# Designing a minibinder for a DUF2513 domain-containing protein

Target, a DUF2513 domain-containing protein: MKMNINLIRDILLQSEINKFIFPKFEESIYKRPELEFLDKYTISEVVYHLKIIEQEKLLEMSFYRNSIEVKDLTAKGHFFLLEIRDNSVWEKTLNISKKIGVSSLTALKDIAVQVSSSLIVNYFK

Starting binder: MSREREELLEAARAFRERARRFLERIEKGGSVSIEDFERFEEEFYKMARALVAAETEEDSGVSAKEVLEILVELARIYEEIMRFILRRA

A model of the two together, with the target as the first chain:
Amino acid sequence: MKMNINLIRDILLQSEINKFIFPKFEESIYKRPELEFLDKYTISEVVYHLKIIEQEKLLEMSFYRNSIEVKDLTAKGHFFLLEIRDNSVWEKTLNISKKIGVSSLTALKDIAVQVSSSLIVNYFK
Amino acid sequence: MSREREELLEAARAFRERARRFLERIEKGGSVSIEDFERFEEEFYKMARALVAAETEEDSGVSAKEVLEILVELARIYEEIMRFILRRA
């Protein structure tokens, strides 16, 4: 399954607003949270991305037998979002990531820092 | 709480006050030179990395909360300054 960096960003941004519980599979007794940005994704797609976020330690999460509890951003999660909360930075970061085929969150963060710095330097020109 | 963590928190609180004052100067109509911003940015990233490391490596309740609270406020201040710079049109 291919990593969707928009979904990762949206999950992280949502966790600043509220905690939520997500089903681990279709047969779970937990239903999907009422979050519009998740509607276009399957359960397995969302779970795949929640596992990436957990591996990267960006969110405080608990994995139960039938569900995943999404709690709060970690310090690392807040640091990761720093540049990409700005839509101008995010749009440019996405475009560059797509062109060069970035496949890791570390590489994505590095691009976002460079984009942010470039935009700031251009302002002072 | 370790002595090293206490020293980090003291430095973090001091930097938070300097960051608040920097933002206030900007909001009051003070211009931001690239040199002023670069100096703040260097100190900000150094502090942010230290706070992330402290939160990740040591699991202690009260001080872990304060580390996170300071980081969140510093991030908000940085974002407001960045927004101010990038949206000047």
């Amino acid at each position: 399954m291919k990593m969707n960096i928009n979904l990762i960003r949206d999950i992280l941004l949502q966790s600043e607003i509220n905690k939520f519980i997500f089903p681990k599979f279709e047969e779970s007794i937990y239903k999907r949270p009422e979050l519009e940005f998740l509607d276009k994704y399957t359960i397995s797609e969302v779970v795949y991305h929640l596992k990436i976020i957990e591996q990267e330690k960006l969110l405080e999460m608990s994995f139960y037998r039938n569900s995943i509890e999404v709690k709060d951003l970690t310090a690392k999660g807040h640091f990761f979002l720093l540049e990409i909360r700005d839509n101008s930075v995010w749009e440019k970061t996405l475009n560059i990531s797509k062109k060069i085929g970035v496949s890791s969150l570390t590489a994505l963060k590095d691009i976002a820092v460079q984009v942010s710095s470039s935009l700031i330097v251009n302002y002072f020109k | 709480m370790s002595r090293e963590r206490e020293e980090l928190l003291e430095a973090a609180r001091a930097f938070r006050e300097r960051a608040r004052r920097f933002l206030e100067r900007i909001e009051k109509g003070g211009s931001v030179s690239i040199e002023d911003f670069e100096r703040f940015e260097e100190e900000f990233y150094k502090m942010a990395r230290a706070l992330v490391a402290a939160e990740t490596e040591e699991d202690s309740g009260v001080s872990a909360k304060e580390v996170l609270e300071i980081l969140v406020e510093l991030a908000r201040i940085y974002e407001e300054i960045m927004r101010f710079i990038l949206r000047r049109a």

All structures and effects described here come from computer prediction, and real binding may differ.

## Binder helices 2 and 3

Is a mutant with p.Ile34Ser, p.Phe44Trp and p.Glu55Ile going to bind worse than the starting binder, our reference?

Prediction: Yes, far worse. In the reference, these helix 2 residues rest on target Val121 and Phe124, Leu82, and Ala75, respectively. The mutant has no reliable placement, and the loss cannot be assigned to one mutation.

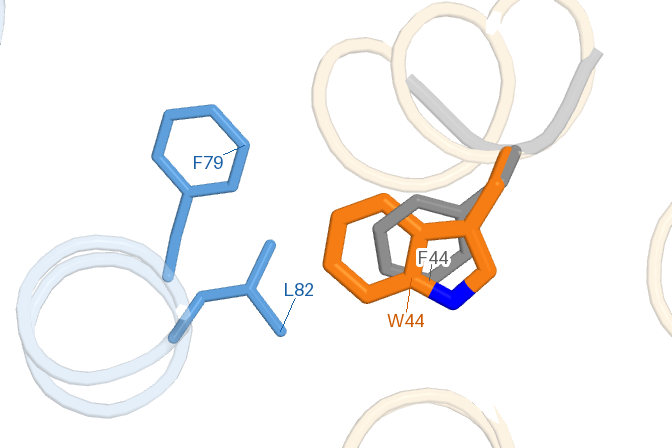
Binder p.Phe44Trp laid onto the reference pose, with the old side chain gray, the new one orange, and target Phe79 and Leu82 blue. In every panel, a dashed line is a polar contact in that particular model; some don't hold up in repeat predictions, and the text doesn't count them.

Would p.Leu68Ser, p.Met82His and p.Leu86Ile be worth keeping?

Prediction: No, binding declines, and the pose becomes uncertain. In helix 3, binder Leu68 lay against target Ala75 and binder Leu86 against target Leu119, while Met82 only grazed the target. Replacing two hydrophobic side chains with polar ones may weaken packing.

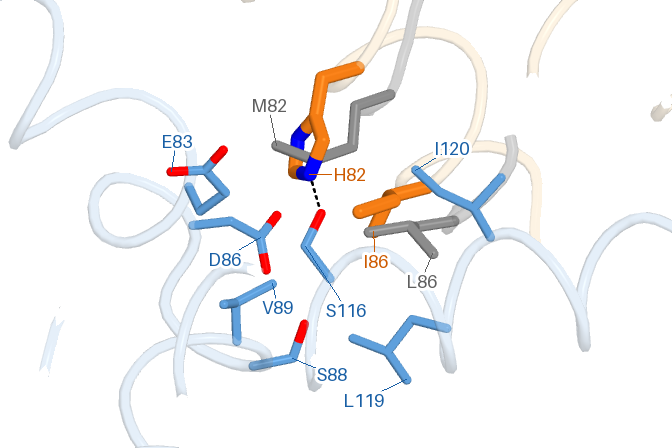
Binder p.Met82His and p.Leu86Ile with target Glu83, Asp86, Ser116, Leu119 and Ile120.

With p.Glu79His, does the binder become less sticky toward the target?

Prediction: No, stickier, and this mutant becomes the reference. Binder Glu79, in helix 3, packed against target Leu82 and Arg85 and formed a salt bridge with the arginine. Histidine only brushes Arg85, but binder Met82 now settles against target Asp86 and Ile120. That neighbouring packing may outweigh the lost bridge.

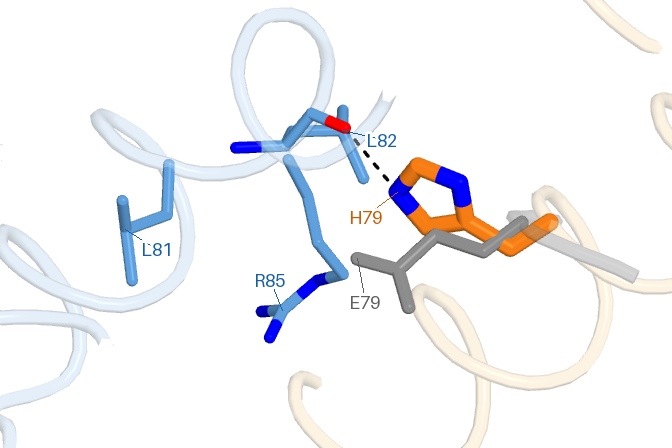
Binder p.Glu79His with target Leu81, Leu82 and Arg85.

## Helix 2 and its neighbours

Is the p.Ile34Tyr mutant going to bind worse?

Prediction: Yes, far worse, with no dependable pose. Binder Ile34 covered target Val121 and Phe124. A longer aromatic side chain may be hard to accommodate with the binder's other residues as they stand.

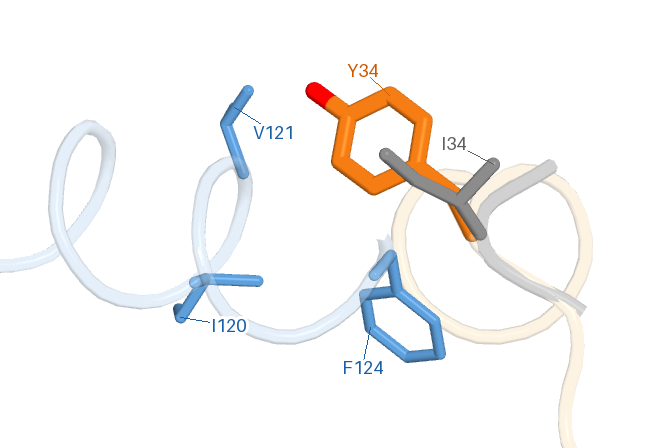
Binder p.Ile34Tyr with target Ile120, Val121 and Phe124.

If p.Glu41Arg, p.Glu55Gln and p.Leu71Tyr were adopted, would they be worth keeping?

Prediction: No, binding falls sharply and the placement is unreliable. Binder Glu41 hardly reached target Ser117. Binder Glu55 and Leu71 both touched target Ala75, with Glu55 also hydrogen bonding to its backbone. Two charge changes and a larger side chain arrive together, so their effects cannot be separated here.

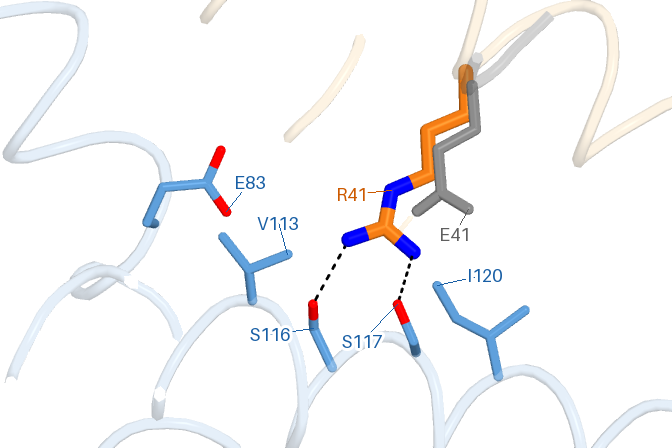
Binder p.Glu41Arg with target Glu83, Val113, Ser116, Ser117 and Ile120.

Do p.Ile34Trp and p.Tyr45Gln make the binder less sticky?

Prediction: Yes, less sticky. Binder Trp34 retains target Val121 and Phe124 and adds Ile120. Binder Gln45 keeps the hydrogen bond to target Glu83 but gives up the tyrosine's packing on Phe79, Leu82, Glu83 and Val113. Binder Glu41 also ends up near the like-charged target Glu83, and binder Met82 leaves target Asp86. Losing the ring at 45 is a plausible cause, though untested alone.

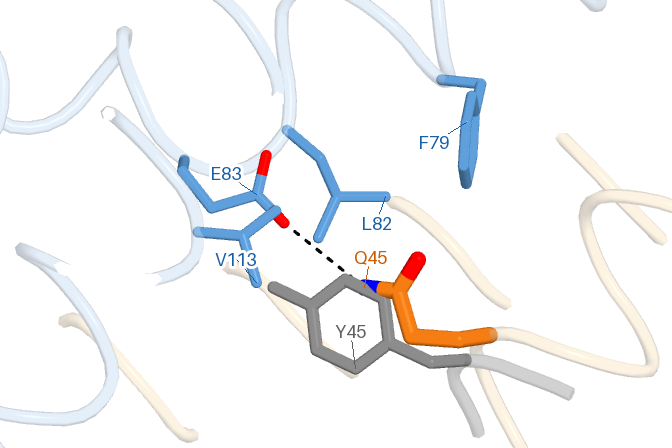
Binder p.Tyr45Gln with target Phe79, Leu82, Glu83 and Val113.

Will a mutant with p.Val32Leu, p.His79Val and p.Met82Asn bind worse?

Prediction: Yes, much worse, and no convincing complex forms. Binder Val32, in a loop, lay on target Phe124, and binder His79 skimmed target Arg85. Short, polar asparagine probably cannot reproduce Met82's packing on target Asp86 and Ile120, but any of the mutations could contribute.

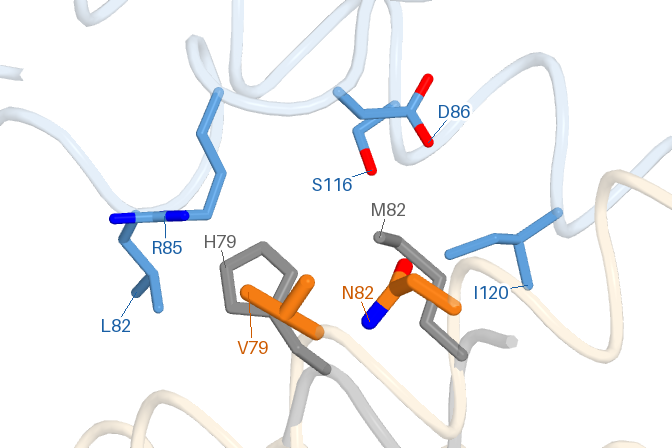
Binder p.Met82Asn and p.His79Val with target Leu82, Arg85, Asp86, Ser116 and Ile120.

## The ends and middle of the hydrophobic face

Would p.Ile85Leu be worth adopting?

Prediction: No, binding drops steeply and the pose is in doubt. Binder Ile85, late in helix 3, sat against target Phe124. Leucine is just as large and similarly hydrophobic, differing in where it branches. The contacts do not explain so large an effect.

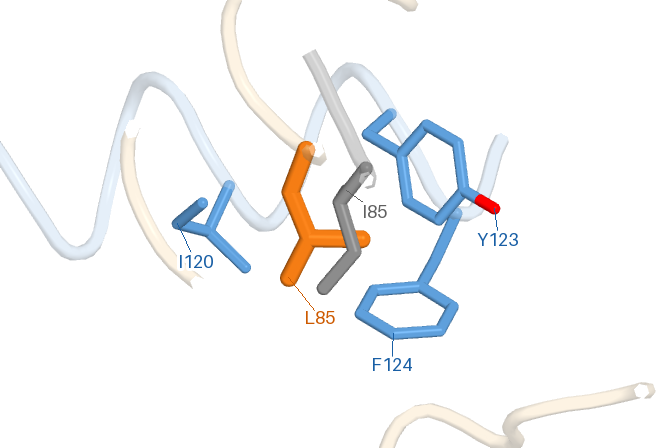
Binder p.Ile85Leu with target Ile120, Tyr123 and Phe124.

With p.Leu71Tyr alone, does the binder become less sticky?

Prediction: Yes, much less, with no settled position on the target. Binder Leu71 met target Ala75. Alanine's tiny side chain lets a helix approach closely, which may leave too little room for an aromatic ring.

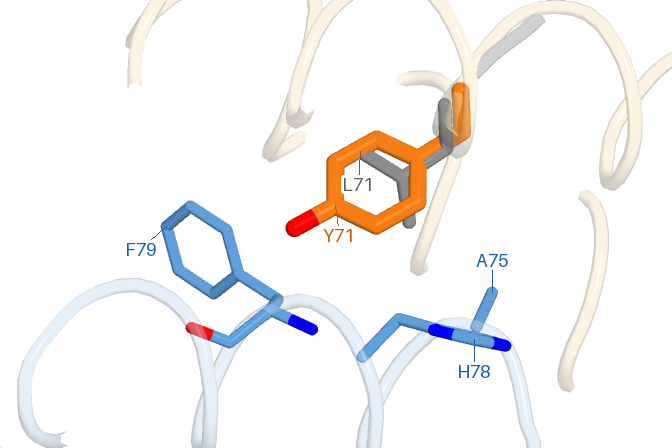
Binder p.Leu71Tyr with target Ala75, His78 and Phe79.

Are p.Ser33Ala and p.Ala48Pro going to make binding worse?

Prediction: Yes, far worse, and the complex cannot be placed with confidence. Binder Ser33, in a loop, only grazed target Phe124, whereas Ala48 pressed on target Phe79 from within helix 2. Proline lacks the backbone hydrogen needed for helical bonding, making it the likelier culprit.

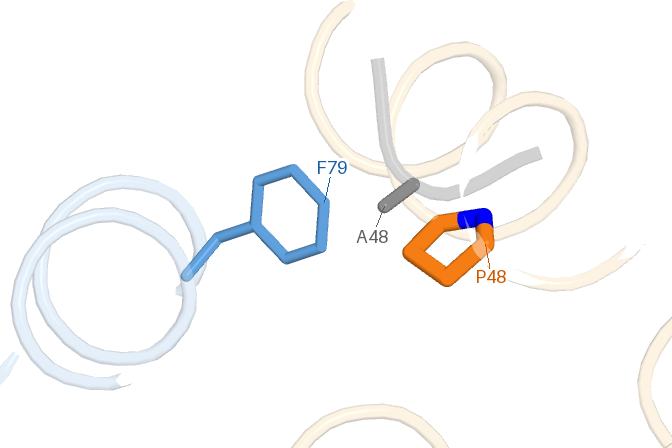
Binder p.Ala48Pro with target Phe79.

If p.Glu55Gln alone were adopted, would it be worth keeping?

Prediction: No, binding declines greatly, leaving no trustworthy pose. Binder Glu55 hydrogen bonded to the backbone of target Ala75, at the start of a helix. Helix starts expose backbone NH groups and favor negative charge, which may be why the similarly shaped but neutral glutamine falls short.

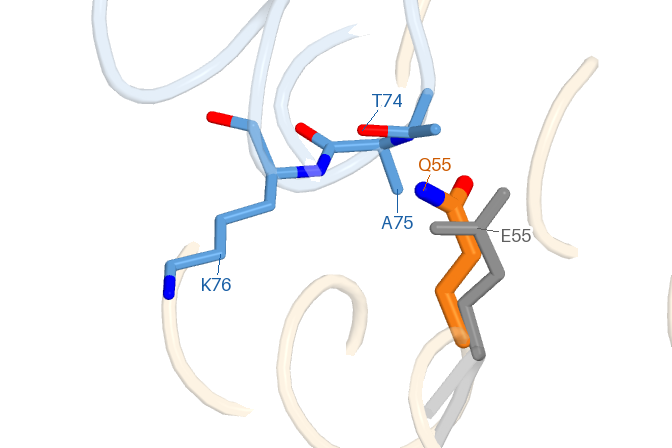
Binder p.Glu55Gln laid onto the reference pose, with target Thr74, Ala75 and Lys76.

## Around target Glu83 and Asp86

Does the binder become less sticky with p.Ser31Arg and p.Glu41Arg?

Prediction: No, far stickier, and the pair joins p.Glu79His in the reference. Binder loop position 31 makes no steady target contact before or after. Where Glu41 barely met target Ser117, Arg41 forms a salt bridge with target Glu83, hydrogen bonds to Ser116 and Ser117, and lies against Ile120. Binder Tyr78 also gains packing and a hydrogen bond with target Glu83, while binder Tyr45 leaves target Val113 and binder Met82 leaves target Asp86.

A long, positive side chain suits this acidic, polar spot, so Arg41 probably drives the gain, although it is not isolated. Its earlier appearance was alongside p.Glu55Gln and p.Leu71Tyr, each damaging by itself.

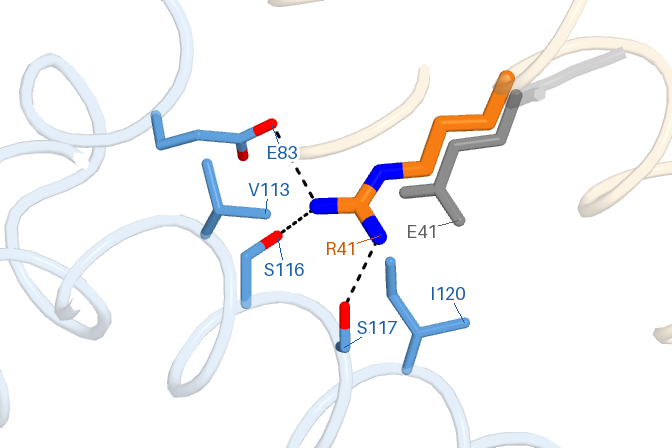
Binder p.Glu41Arg with target Glu83, Val113, Ser116, Ser117 and Ile120.

Is the mutant with p.Arg83Ala and p.Phe84Tyr going to bind worse?

Prediction: No, about equally, and the reference stays. Binder position 83 only brushes target Asp86 as either residue, and Tyr84 loses the faint contact Phe84 had with target Tyr123. These helix 3 positions seem peripheral here.

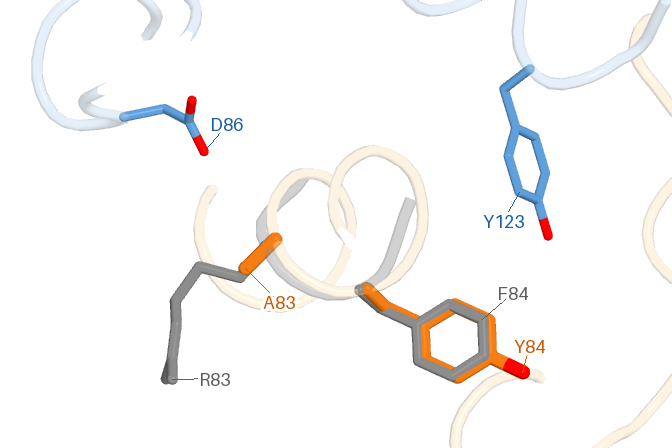
Binder p.Arg83Ala and p.Phe84Tyr with target Asp86 and Tyr123.

## Around target Ala75

Would p.Glu55Lys be worth keeping?

Prediction: No, binding declines sharply. Lysine still rests on target Ala75, and binder Tyr45 even gains packing on target Glu83, so the contacts alone do not explain it. A positive charge beside the helix start and target Lys76 is probably unfavorable, consistent with the glutamine result.

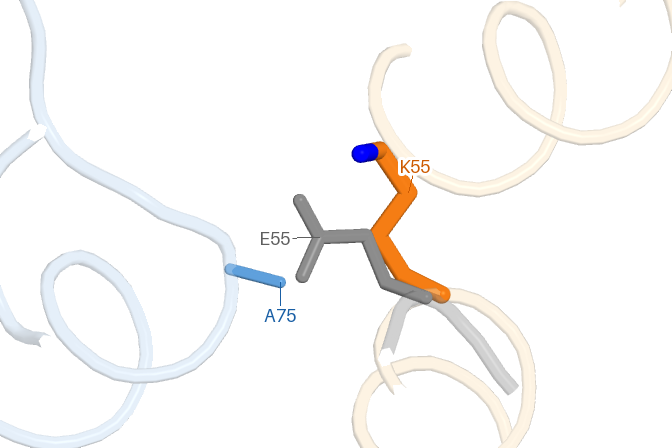
Binder p.Glu55Lys with target Ala75.

With p.Leu71Tyr and p.Tyr78Phe, is the binder less sticky?

Prediction: Yes, far less, and its placement is uncertain. Binder Tyr78 lay against target Leu82 and Glu83, and phenylalanine lacks the hydroxyl for its hydrogen bond to Glu83. However, tyrosine at binder position 71, by target Ala75, was already harmful alone, so the cost of Phe78 is unknown.

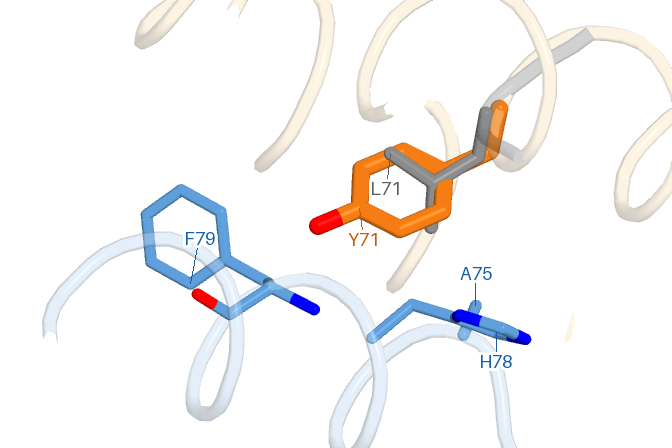
Binder p.Leu71Tyr with target Ala75, His78 and Phe79.

Will p.Leu71Phe, p.His79Tyr and p.Arg88Gly make binding worse?

Prediction: Yes, much worse. Binder Phe71 extends from target Ala75 to His78 and Phe79, and binder Tyr79 adds target Leu82 to its Arg85 contact. Binder Gly88 nearly loses target Tyr123. Elsewhere, binder Arg41 gains packing on target Ser117 and binder Glu55 bonds to the target Ala75 backbone. But Arg41 loses its salt bridge and its contact with target Ile120, and binder Tyr45 leaves target Leu82. The added bulk may shift the binder away from more valuable interactions.

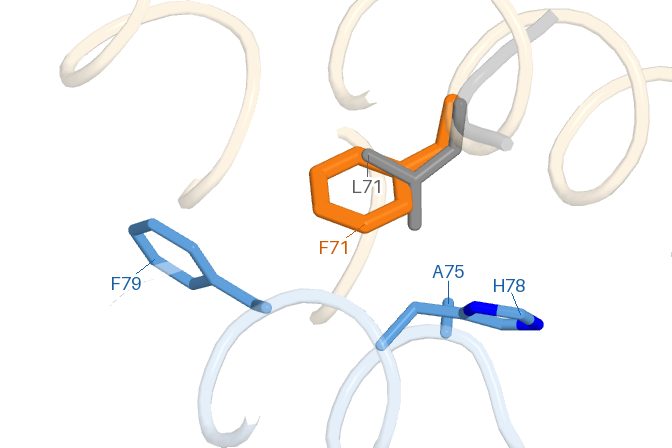
Binder p.Leu71Phe with target Ala75, His78 and Phe79.

## Around target Tyr123 and Phe124

If p.Ile34Tyr, p.Ile85Leu and p.Leu86Ile were adopted together, would they be worth keeping?

Prediction: Yes, binding improves, and this mutant becomes the reference. Binder Tyr34 keeps target Phe124 but releases Val121. Binder Leu85 adds target Phe124 to Ile120 and Tyr123, and binder Ile86 stays on target Leu119. Binder Met82, Phe84 and Ala89 gain packing on target Ser116, Tyr123 and Asn122, respectively, while binder Arg41 leaves target Ile120.

Both p.Ile34Tyr and p.Ile85Leu were very harmful alone in an earlier reference. They may fit together around target Phe124, or depend on Ile86 or the arginines added since.

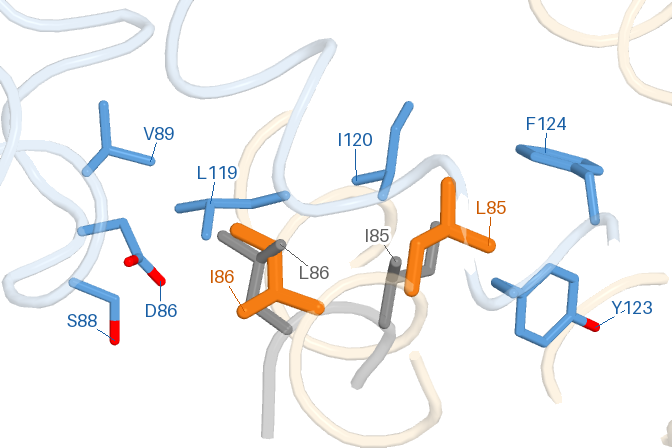
Binder p.Leu86Ile and p.Ile85Leu with target Leu119, Ile120, Tyr123 and Phe124.

## The whole interface

The best design carries p.Ser31Arg, p.Ile34Tyr, p.Glu41Arg, p.Glu79His, p.Ile85Leu and p.Leu86Ile. It is predicted to bind far better than the starting binder, with a confidently modelled interface.

Final binder: MSREREELLEAARAFRERARRFLERIEKGGRVSYEDFERFREEFYKMARALVAAETEEDSGVSAKEVLEILVELARIYHEIMRFLIRRA

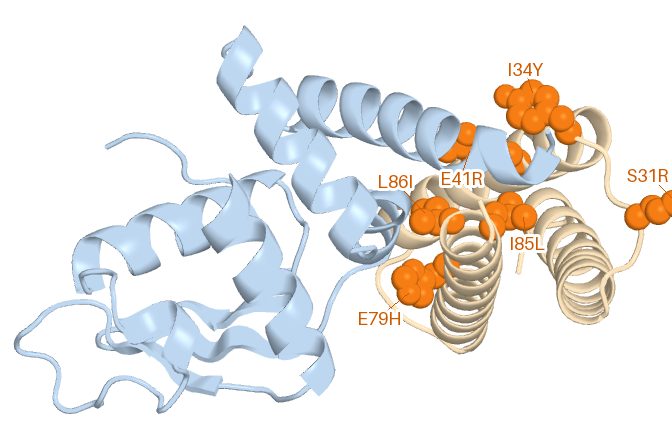
The final complex, with the target pale blue, the binder pale orange, and side chains that differ from the start as orange spheres.

The predictions favor hydrophobic coverage of two target helices. Binder Phe44, Tyr45, Ala48, Val52 and Tyr78 cover the region of target Phe79 and Leu82. Binder Tyr34, Phe37, Met82, Leu85 and Ile86 cover target Leu119, Ile120, Tyr123 and Phe124, where side chain shapes are best judged in combination.

Between these patches, the predictions favor arginine at binder position 41, reaching target Glu83, Ser116 and Ser117, with Tyr45 and Tyr78 also hydrogen bonding to that glutamate. Beside target Arg85, histidine at binder position 79 is preferred to glutamate, despite the lost salt bridge. At target Ala75, the preference is for an acidic residue at binder position 55 and leucine at 71.

The predictions argue against aromatic rings at binder position 71 and a neutral or positive residue at 55. Less directly, they also discourage proline within helix 2 and trading the packing side chains at 45, 68 or 82 for polar ones.